Replacements at a nanobody interface, one mutant at a time

The target is a heavy-metal-associated domain-containing protein from Actinomycetes.

Target sequence: MTEKLVLKVQGMDCAGCEQRLTAAVQRLEGVRSAAADHATGVLEVELASGSDREAVTARVSEAGYTVTDQEARS

Starting nanobody, the first template: QVQLAESGGGLVQAGGSLRLSCAASGRTDSIFLMGWFRQAPGKERDFVAGILVSVGRTYYADSVKGRFTITRDNYKNTLYLQMDSLKPEDTAVYYCKGKLKDRDTGIYDDVWGQGTLVTVSS

This is the structural model for those sequences.
Amino acid sequence: MTEKLVLKVQGMDCAGCEQRLTAAVQRLEGVRSAAADHATGVLEVELASGSDREAVTARVSEAGYTVTDQEARS
Amino acid sequence: QVQLAESGGGLVQAGGSLRLSCAASGRTDSIFLMGWFRQAPGKERDFVAGILVSVGRTYYADSVKGRFTITRDNYKNTLYLQMDSLKPEDTAVYYCKGKLKDRDTGIYDDVWGQGTLVTVSS
Repeated sequence: MTEKLVLKVQGMDCAGCEQRLTAAVQRLEGVRSAAADHATGVLEVELASGSDREAVTARVSEAGYTVTDQEARS
Repeated sequence: QVQLAESGGGLVQAGGSLRLSCAASGRTDSIFLMGWFRQAPGKERDFVAGILVSVGRTYYADSVKGRFTITRDNYKNTLYLQMDSLKPEDTAVYYCKGKLKDRDTGIYDDVWGQGTLVTVSS
């Protein structure tokens, strides 16, 4: 019913950055949850099946961060 | 409530090995990422290694890559740090961290252990 999207993100260097990025991603349709950690650069997004995974990476870029690696797991 | 308890610290000679453990208890299903940090005297707390709970992907600071290995026992909710080829520069208090995912509020809190001292002598 859901799938997890794991992104490696550059430019996230503080807890405030984590909160801004997760809030921006959480607003996307189909996102059930988002969690980020700036020490590792990890953003984990839980998506409803059939959701637009590219919208997530676009939102990350719009927020001013760079996606450097992507691994989807279901 | 999540609680973390580290063990395994001690004195070891340069070139030696040590394994740290971090036992997690309480509502551990809220943990999104676990990791090890270290703080040398007069320094800020630095990231050492992390593991993403959902998929087991690992992350390392450049200074420890190839020497340290982070693992997690899902059944025991215990995080490990295997430290090989230790250097005097690795001397620090090592802290276990859990990053919590609060589904109700969306606010994420860090939980820290008490710390365990690792001293590497030349």

Every structure and every binding effect below is computed, not measured, and may be mistaken.

1. What happens when two greasy side chains become polar amides? The mutant is L33N + V55Q. In the template, L33 in CDR1 lies against the target's D37 and T40, and V55 in CDR2 rests on the target's R73. The mutant is far inferior by the score, so the template stays. The model finds no reliable placement for N33 or Q55. Perhaps the amides give up nonpolar contact, but the pair cannot be split.

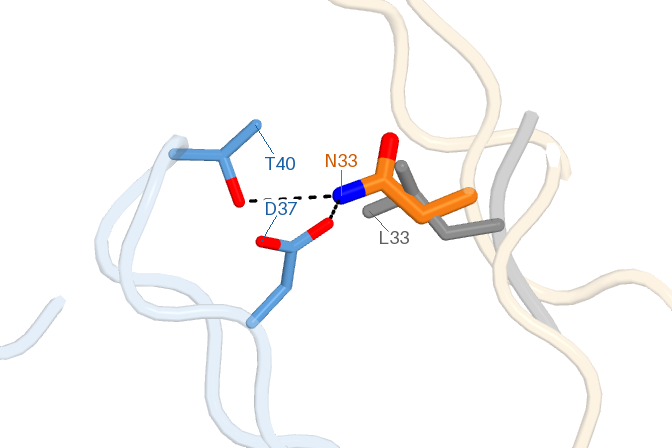
L33N, with the old side chain in gray, the new one in orange, and the target's D37 and T40 in blue. In every panel, a dashed line is a polar contact in that particular model; the text follows the consensus of the predictions, so the two can differ.

2. Can CDR2 lose a hydroxyl while CDR3 gains a larger ring? The mutant is S54G + Y108W. S54 hydrogen-bonds to the target's E44; the side chain of Y108 hydrogen-bonds to the backbone of the target's A34, and its ring touches A35. Computed binding goes down sharply, and the template is kept. Neither new residue is placed with confidence. Glycine has no side chain to bond E44, which may contribute, though tryptophan could equally be at fault.

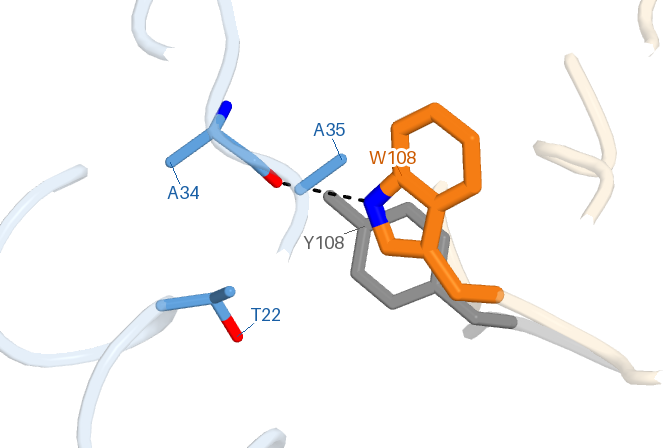
Y108W beside the target's T22, A34 and A35.

3. How much do two tyrosines matter? The mutant is Y59T + Y108F. Y59 in CDR2 covers the target's T40 and V42, and Y108 makes the A34 and A35 contacts just described. The calculation sees practically no difference, and the template is unchanged. T59 keeps only T40, while F108 now meets the target's E18, Q19, T22 and A35. Elsewhere, the binder's F32 loses V42 and E44, and its K101 loses a hydrogen bond to S33. The wider contact of F108 may offset these losses.

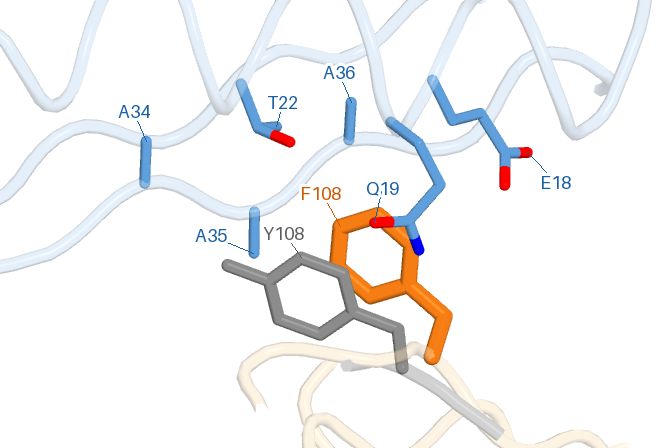
Y108F among the target's E18, Q19, T22, A34, A35 and A36.

4. Does more hydrophobic bulk in CDR2 help? The mutant is L52F + S54I. L52 sits on the target's V6 and V42, and S54 hydrogen-bonds to E44. The pair is strongly disfavored by the calculation, so the template remains. The model is unsure where either side chain goes. Isoleucine cannot offer E44 a side-chain hydrogen bond, a possible part of the loss; the share due to F52 is unknown.

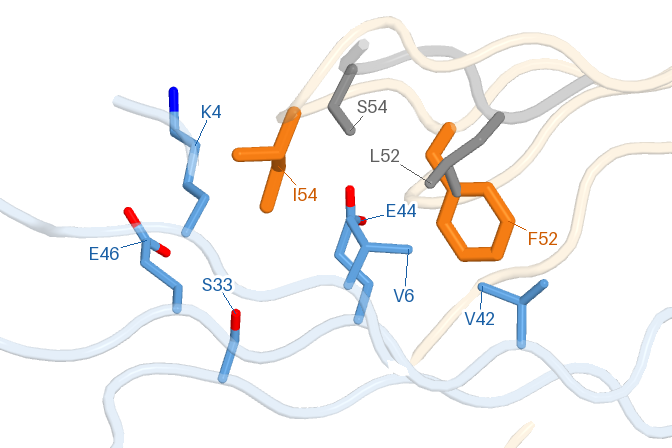
L52F and S54I near the target's K4, V6, S33, V42, E44 and E46.

5. What if leucine replaces both a charged residue and an aromatic one? The mutant is R57L + Y108L. R57 in CDR2 forms salt bridges with the target's D69 and E71; Y108 holds the A34 backbone and touches A35. This mutant is predicted to boost binding, and it becomes the new template. L57 now rests on the target's V6. L108 reaches E18, Q19, A35 and A36, and its own backbone hydrogen-bonds to Q19. Y59 adds K8 and K101 gains contact with A34, though F32 again loses V42 and E44. Nonpolar contact seems to repay the lost salt bridges, but the two replacements are not separated.

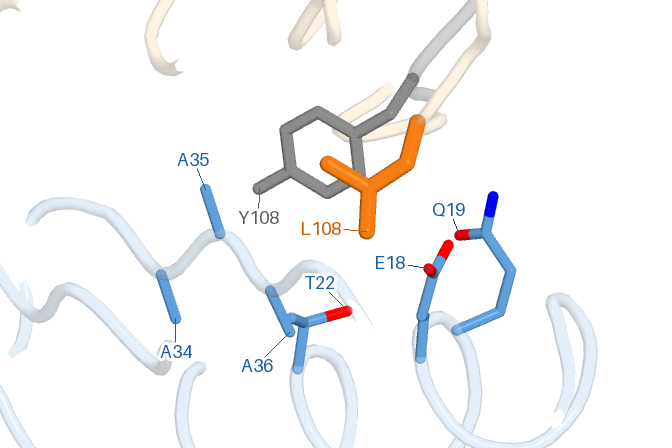
Y108L among the target's E18, Q19, T22, A34, A35 and A36.

6. Can CDR1 and CDR2 both take on more polar reach? The mutant is F32Y + S54Q. F32 lies on the target's A35 and A36; S54 touches K4 and hydrogen-bonds to E44. The mutant is far inferior by the score, leaving the template in place. No dependable position emerges for Y32 or Q54. One guess is that the added hydroxyl on Y32 suits the alanines poorly, but the longer Q54 may matter just as much.

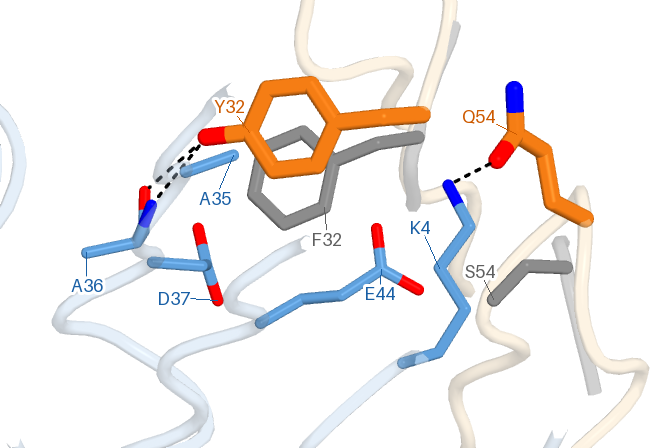
F32Y and S54Q near the target's K4, A35, A36, D37 and E44.

7. What follows if position 108 returns to tyrosine and its neighbor gains a charge? The mutant is I107R + L108Y. In CDR3, I107 only grazes the target's Q19, while L108 contacts E18, Q19, A35 and A36 and makes its backbone hydrogen bond to Q19. Computed binding goes down, clearly though not drastically, and the template holds. R107 has no lasting target contact, Y108 merely brushes Q19, and K101 loses A34. The shrunken contact at 108 is a likely cause.

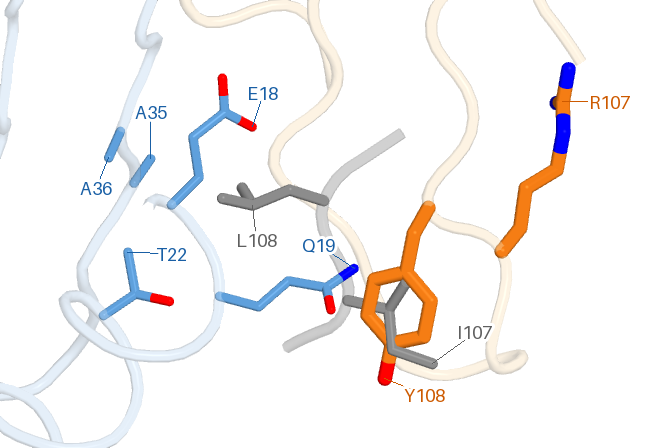
I107R and L108Y near the target's E18, Q19, T22, A35 and A36.

8. Can CDR3 swap the character of two contacts, charged to greasy and greasy to charged? The mutant is K99I + L108D. K99 forms salt bridges with the target's E18 and D37; L108 keeps the contacts listed above. The pair is predicted to diminish binding greatly, so the template does not change. Neither replacement has a trustworthy pose. Isoleucine cannot pair with acids, and D108 would bring negative charge toward E18; either could hurt.

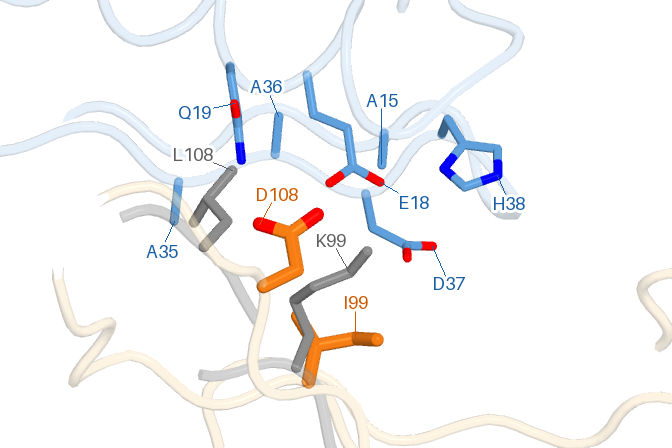
K99I and L108D near the target's A15, E18, Q19, A35, A36, D37 and H38.

9. What if one aromatic ring disappears from CDR1 and another appears in CDR2? The mutant is F32G + L57F. F32 covers the target's A35 and A36, and L57 rests on V6. It is heavily disfavored by the calculation, and the template carries on. The model places neither G32 nor F57 securely. Glycine leaves nothing to cover the alanines, which may explain part of the drop.

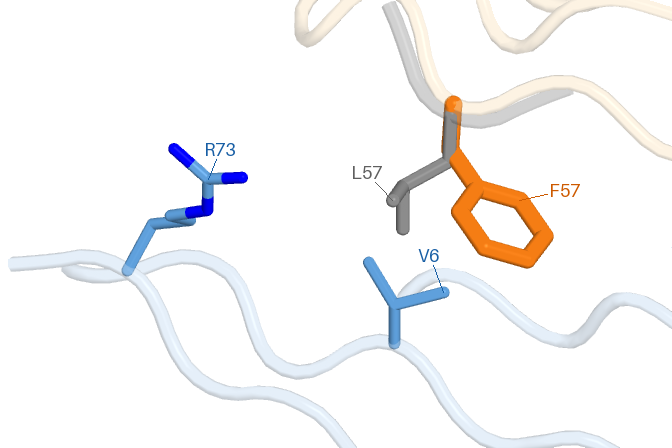
L57F near the target's V6 and R73, with the mutant laid onto the earlier design's pose.

10. Does an aromatic residue suit CDR2, with a smaller ring in place of a lysine in CDR3? The mutant is V55Y + K101H. V55 touches the target's R73; K101 hydrogen-bonds to Q26 and to the backbone of A34, and lies on A34 and A35. The mutant is superior by the score and becomes the new template. Y55 spans K4, V6 and R73. H101 keeps the A34 backbone bond and A35 but drops Q26. F32 regains V42 and E44, and R103 bonds to S33; L52 loses V42, S54 loses K4 and L57 loses V6. The larger surface of Y55 probably helps, though credit is shared with H101.

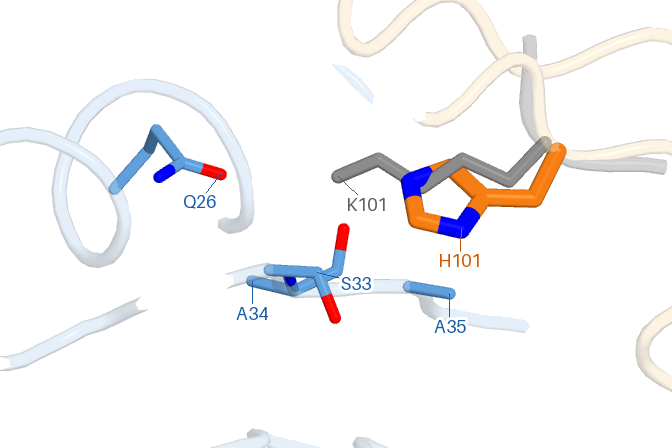
K101H near the target's Q26, S33, A34 and A35.

11. Is the new tyrosine essential, and is F32? The mutant is F32S + Y55L. F32 now covers the target's A35, A36, V42 and E44, while Y55 covers K4, V6 and R73. Computed binding goes down by a wide margin; the template survives. S32 keeps only slight contact with A35 and E44. L55 still holds V6 and R73, and L52 gains E44, but R103 loses S33. Losing the large hydrophobic ring at 32 is the likelier problem, since L55 retains much of its contact.

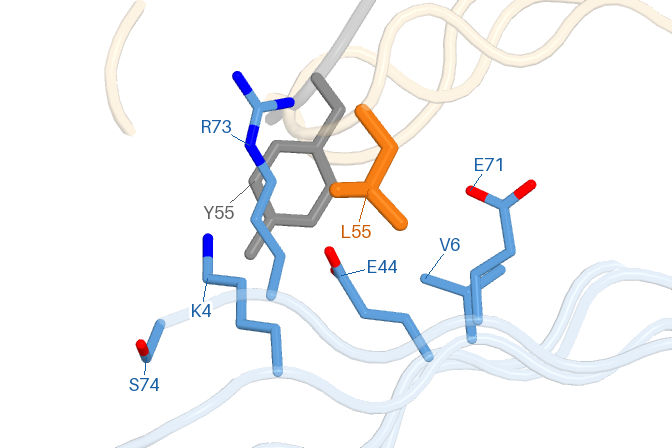
Y55L near the target's K4, V6, E44, E71, R73 and S74.

12. Can S54 grow slightly while R103 loses its side chain? The mutant is S54N + R103G. S54 hydrogen-bonds to the target's E44; R103 in CDR3 bonds to S33 and forms a salt bridge with E46. The mutant is far inferior by the score and is set aside. N54 just skims K4, G103 has no stable target contact, and L52 gains only V42. Polar links to two acidic residues vanish together, a plausible reason for the fall.

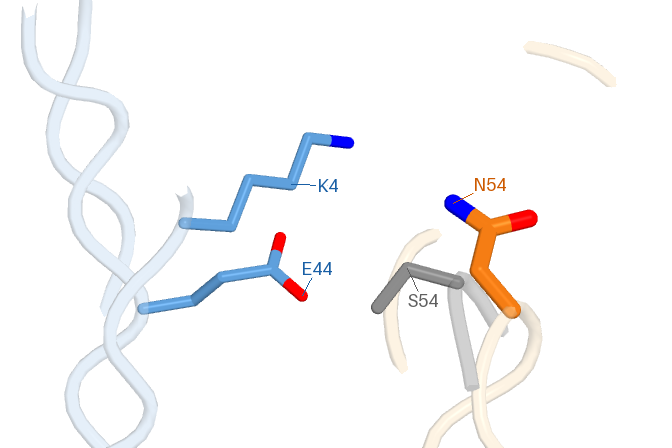
S54N near the target's K4 and E44.

13. Would a different positive charge do at 103, with a longer neighbor at 106? The mutant is R103K + G106Q. R103 has the S33 and E46 contacts above, and G106 scarcely meets the target's Q19. The calculation rates the mutant level with the template, which stays. K103 keeps the salt bridge to E46 but loses S33 and sits near the like-charged K4. Q106 touches Q26 and S33, and F32 gains D37. Keeping a positive charge opposite E46 may be what matters most at 103.

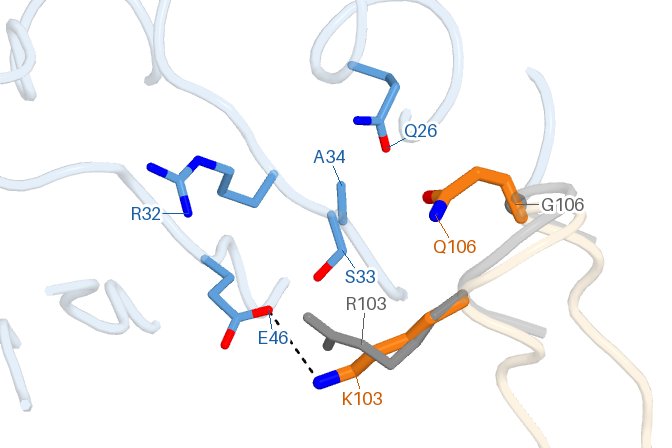
R103K and G106Q near the target's Q26, R32, S33, A34 and E46.

14. What if Y59 turns acidic and K99 becomes histidine? The mutant is Y59D + K99H. Y59 covers the target's K8, T40 and V42; K99 bridges to E18 and D37. The pair is predicted to diminish binding severely, and the template is retained. No confident arrangement appears for D59 or H99. Histidine is usually a weaker positive partner than lysine, and aspartate is a poor match for V42, so either may contribute.

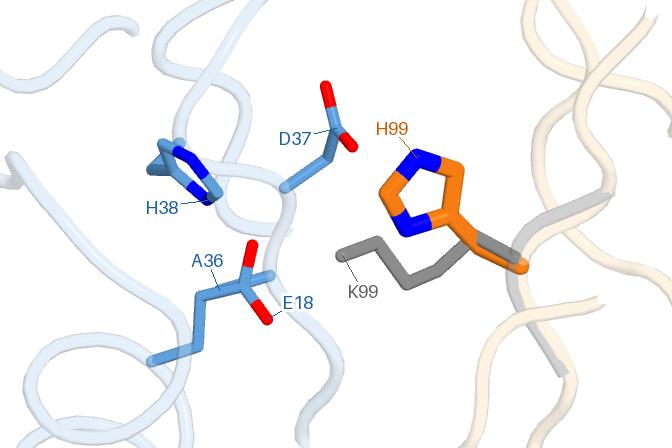
K99H near the target's E18, A36, D37 and H38, with the mutant laid onto the earlier design's pose.

15. How does leucine at 55 fare when F32 is left alone? The mutant is Y55L + G106N. Y55 spans the target's K4, V6 and R73, and G106 hardly meets Q19. Predicted binding is essentially unchanged, so the template stands. L55 keeps only R73, while N106 hydrogen-bonds to Q26 and F32 gains D37. These gains may balance the lost contact at 55.

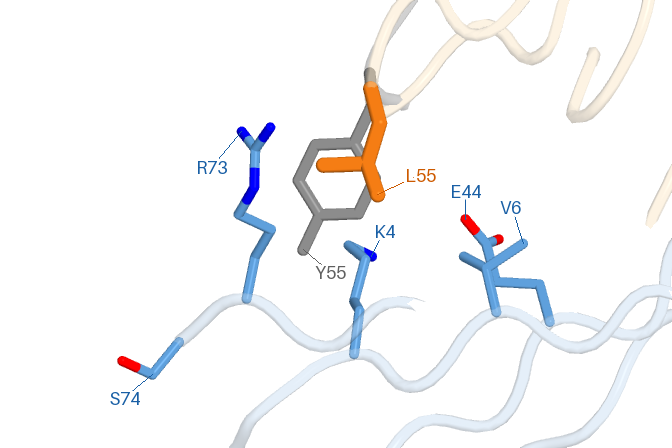
Y55L near the target's K4, V6, E44, R73 and S74.

16. Can CDR3 take back lysine at 101 and tyrosine at 108? The mutant is H101K + L108Y. H101 holds the backbone of the target's A34 and touches A35; L108 contacts E18, Q19 and A35, with its backbone bond to Q19. The mutant is strongly disfavored by the calculation, and the template remains. K101 now bridges to E46 but lies near K4, Y108 has no steady contact, and R103 loses both S33 and E46. Two positive side chains may compete for E46, while the contact at 108 is gone.

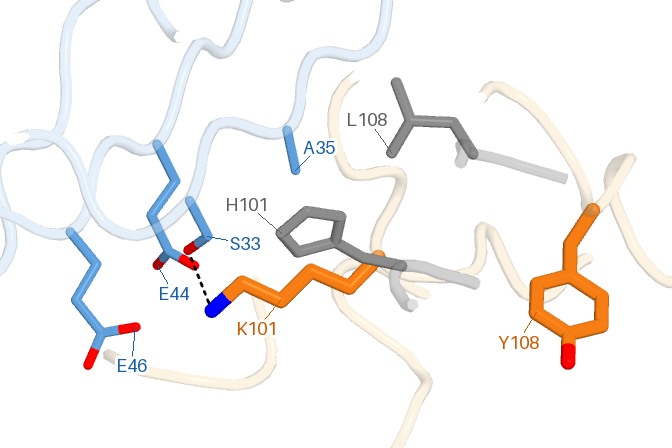
H101K and L108Y near the target's S33, A35, E44 and E46, with the old binder laid onto the new pose.

The best design overall is therefore the template set by V55Y + K101H, which also carries R57L + Y108L. It is predicted to be far superior to the starting nanobody.

Final sequence: QVQLAESGGGLVQAGGSLRLSCAASGRTDSIFLMGWFRQAPGKERDFVAGILVSYGLTYYADSVKGRFTITRDNYKNTLYLQMDSLKPEDTAVYYCKGKLHDRDTGILDDVWGQGTLVTVSS

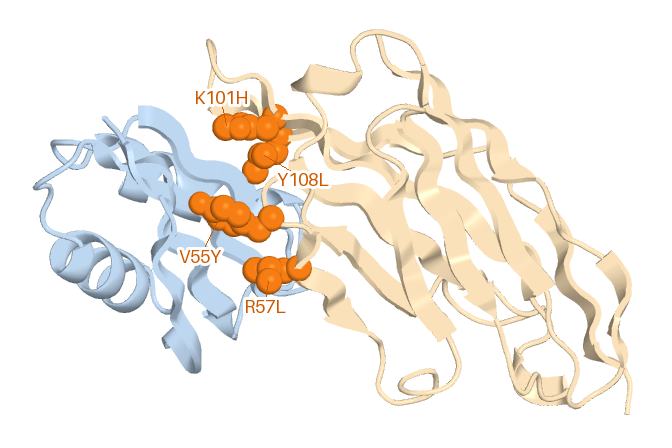
The whole complex, with the target in pale blue, the binder in pale orange, and the side chains that differ from the start as orange spheres.

What does this target want from a binder? At the center, the predictions favor a large, purely hydrophobic ring at 32 over the target's A35, A36 and V42: Y, G and S all come with steep losses, though always beside a second replacement. They favor leucine at 108, against E18, Q19 and A35. Tyrosine there loses twice and aspartate fares badly, again in pairs.

Around that core, the target's acids call for matching partners. Keep lysine at 99 for E18 and D37, a positive charge at 103 for E46, and serine at 54 for E44; G, I, Q and N at 54 all appear in much weaker mutants. At 55, favor a hydrophobic side chain: tyrosine arrives with a gain, yet leucine can match it. Leucine at 33 and 52, and tyrosine at 59, look worth keeping, although threonine at 59 is tolerated once. Leucine at 57 and histidine at 101 come with gains whose credit is shared.

Avoid polar amides at 33 and 55 together, and negative charge at 59 or 108. Position 106 seems free to vary.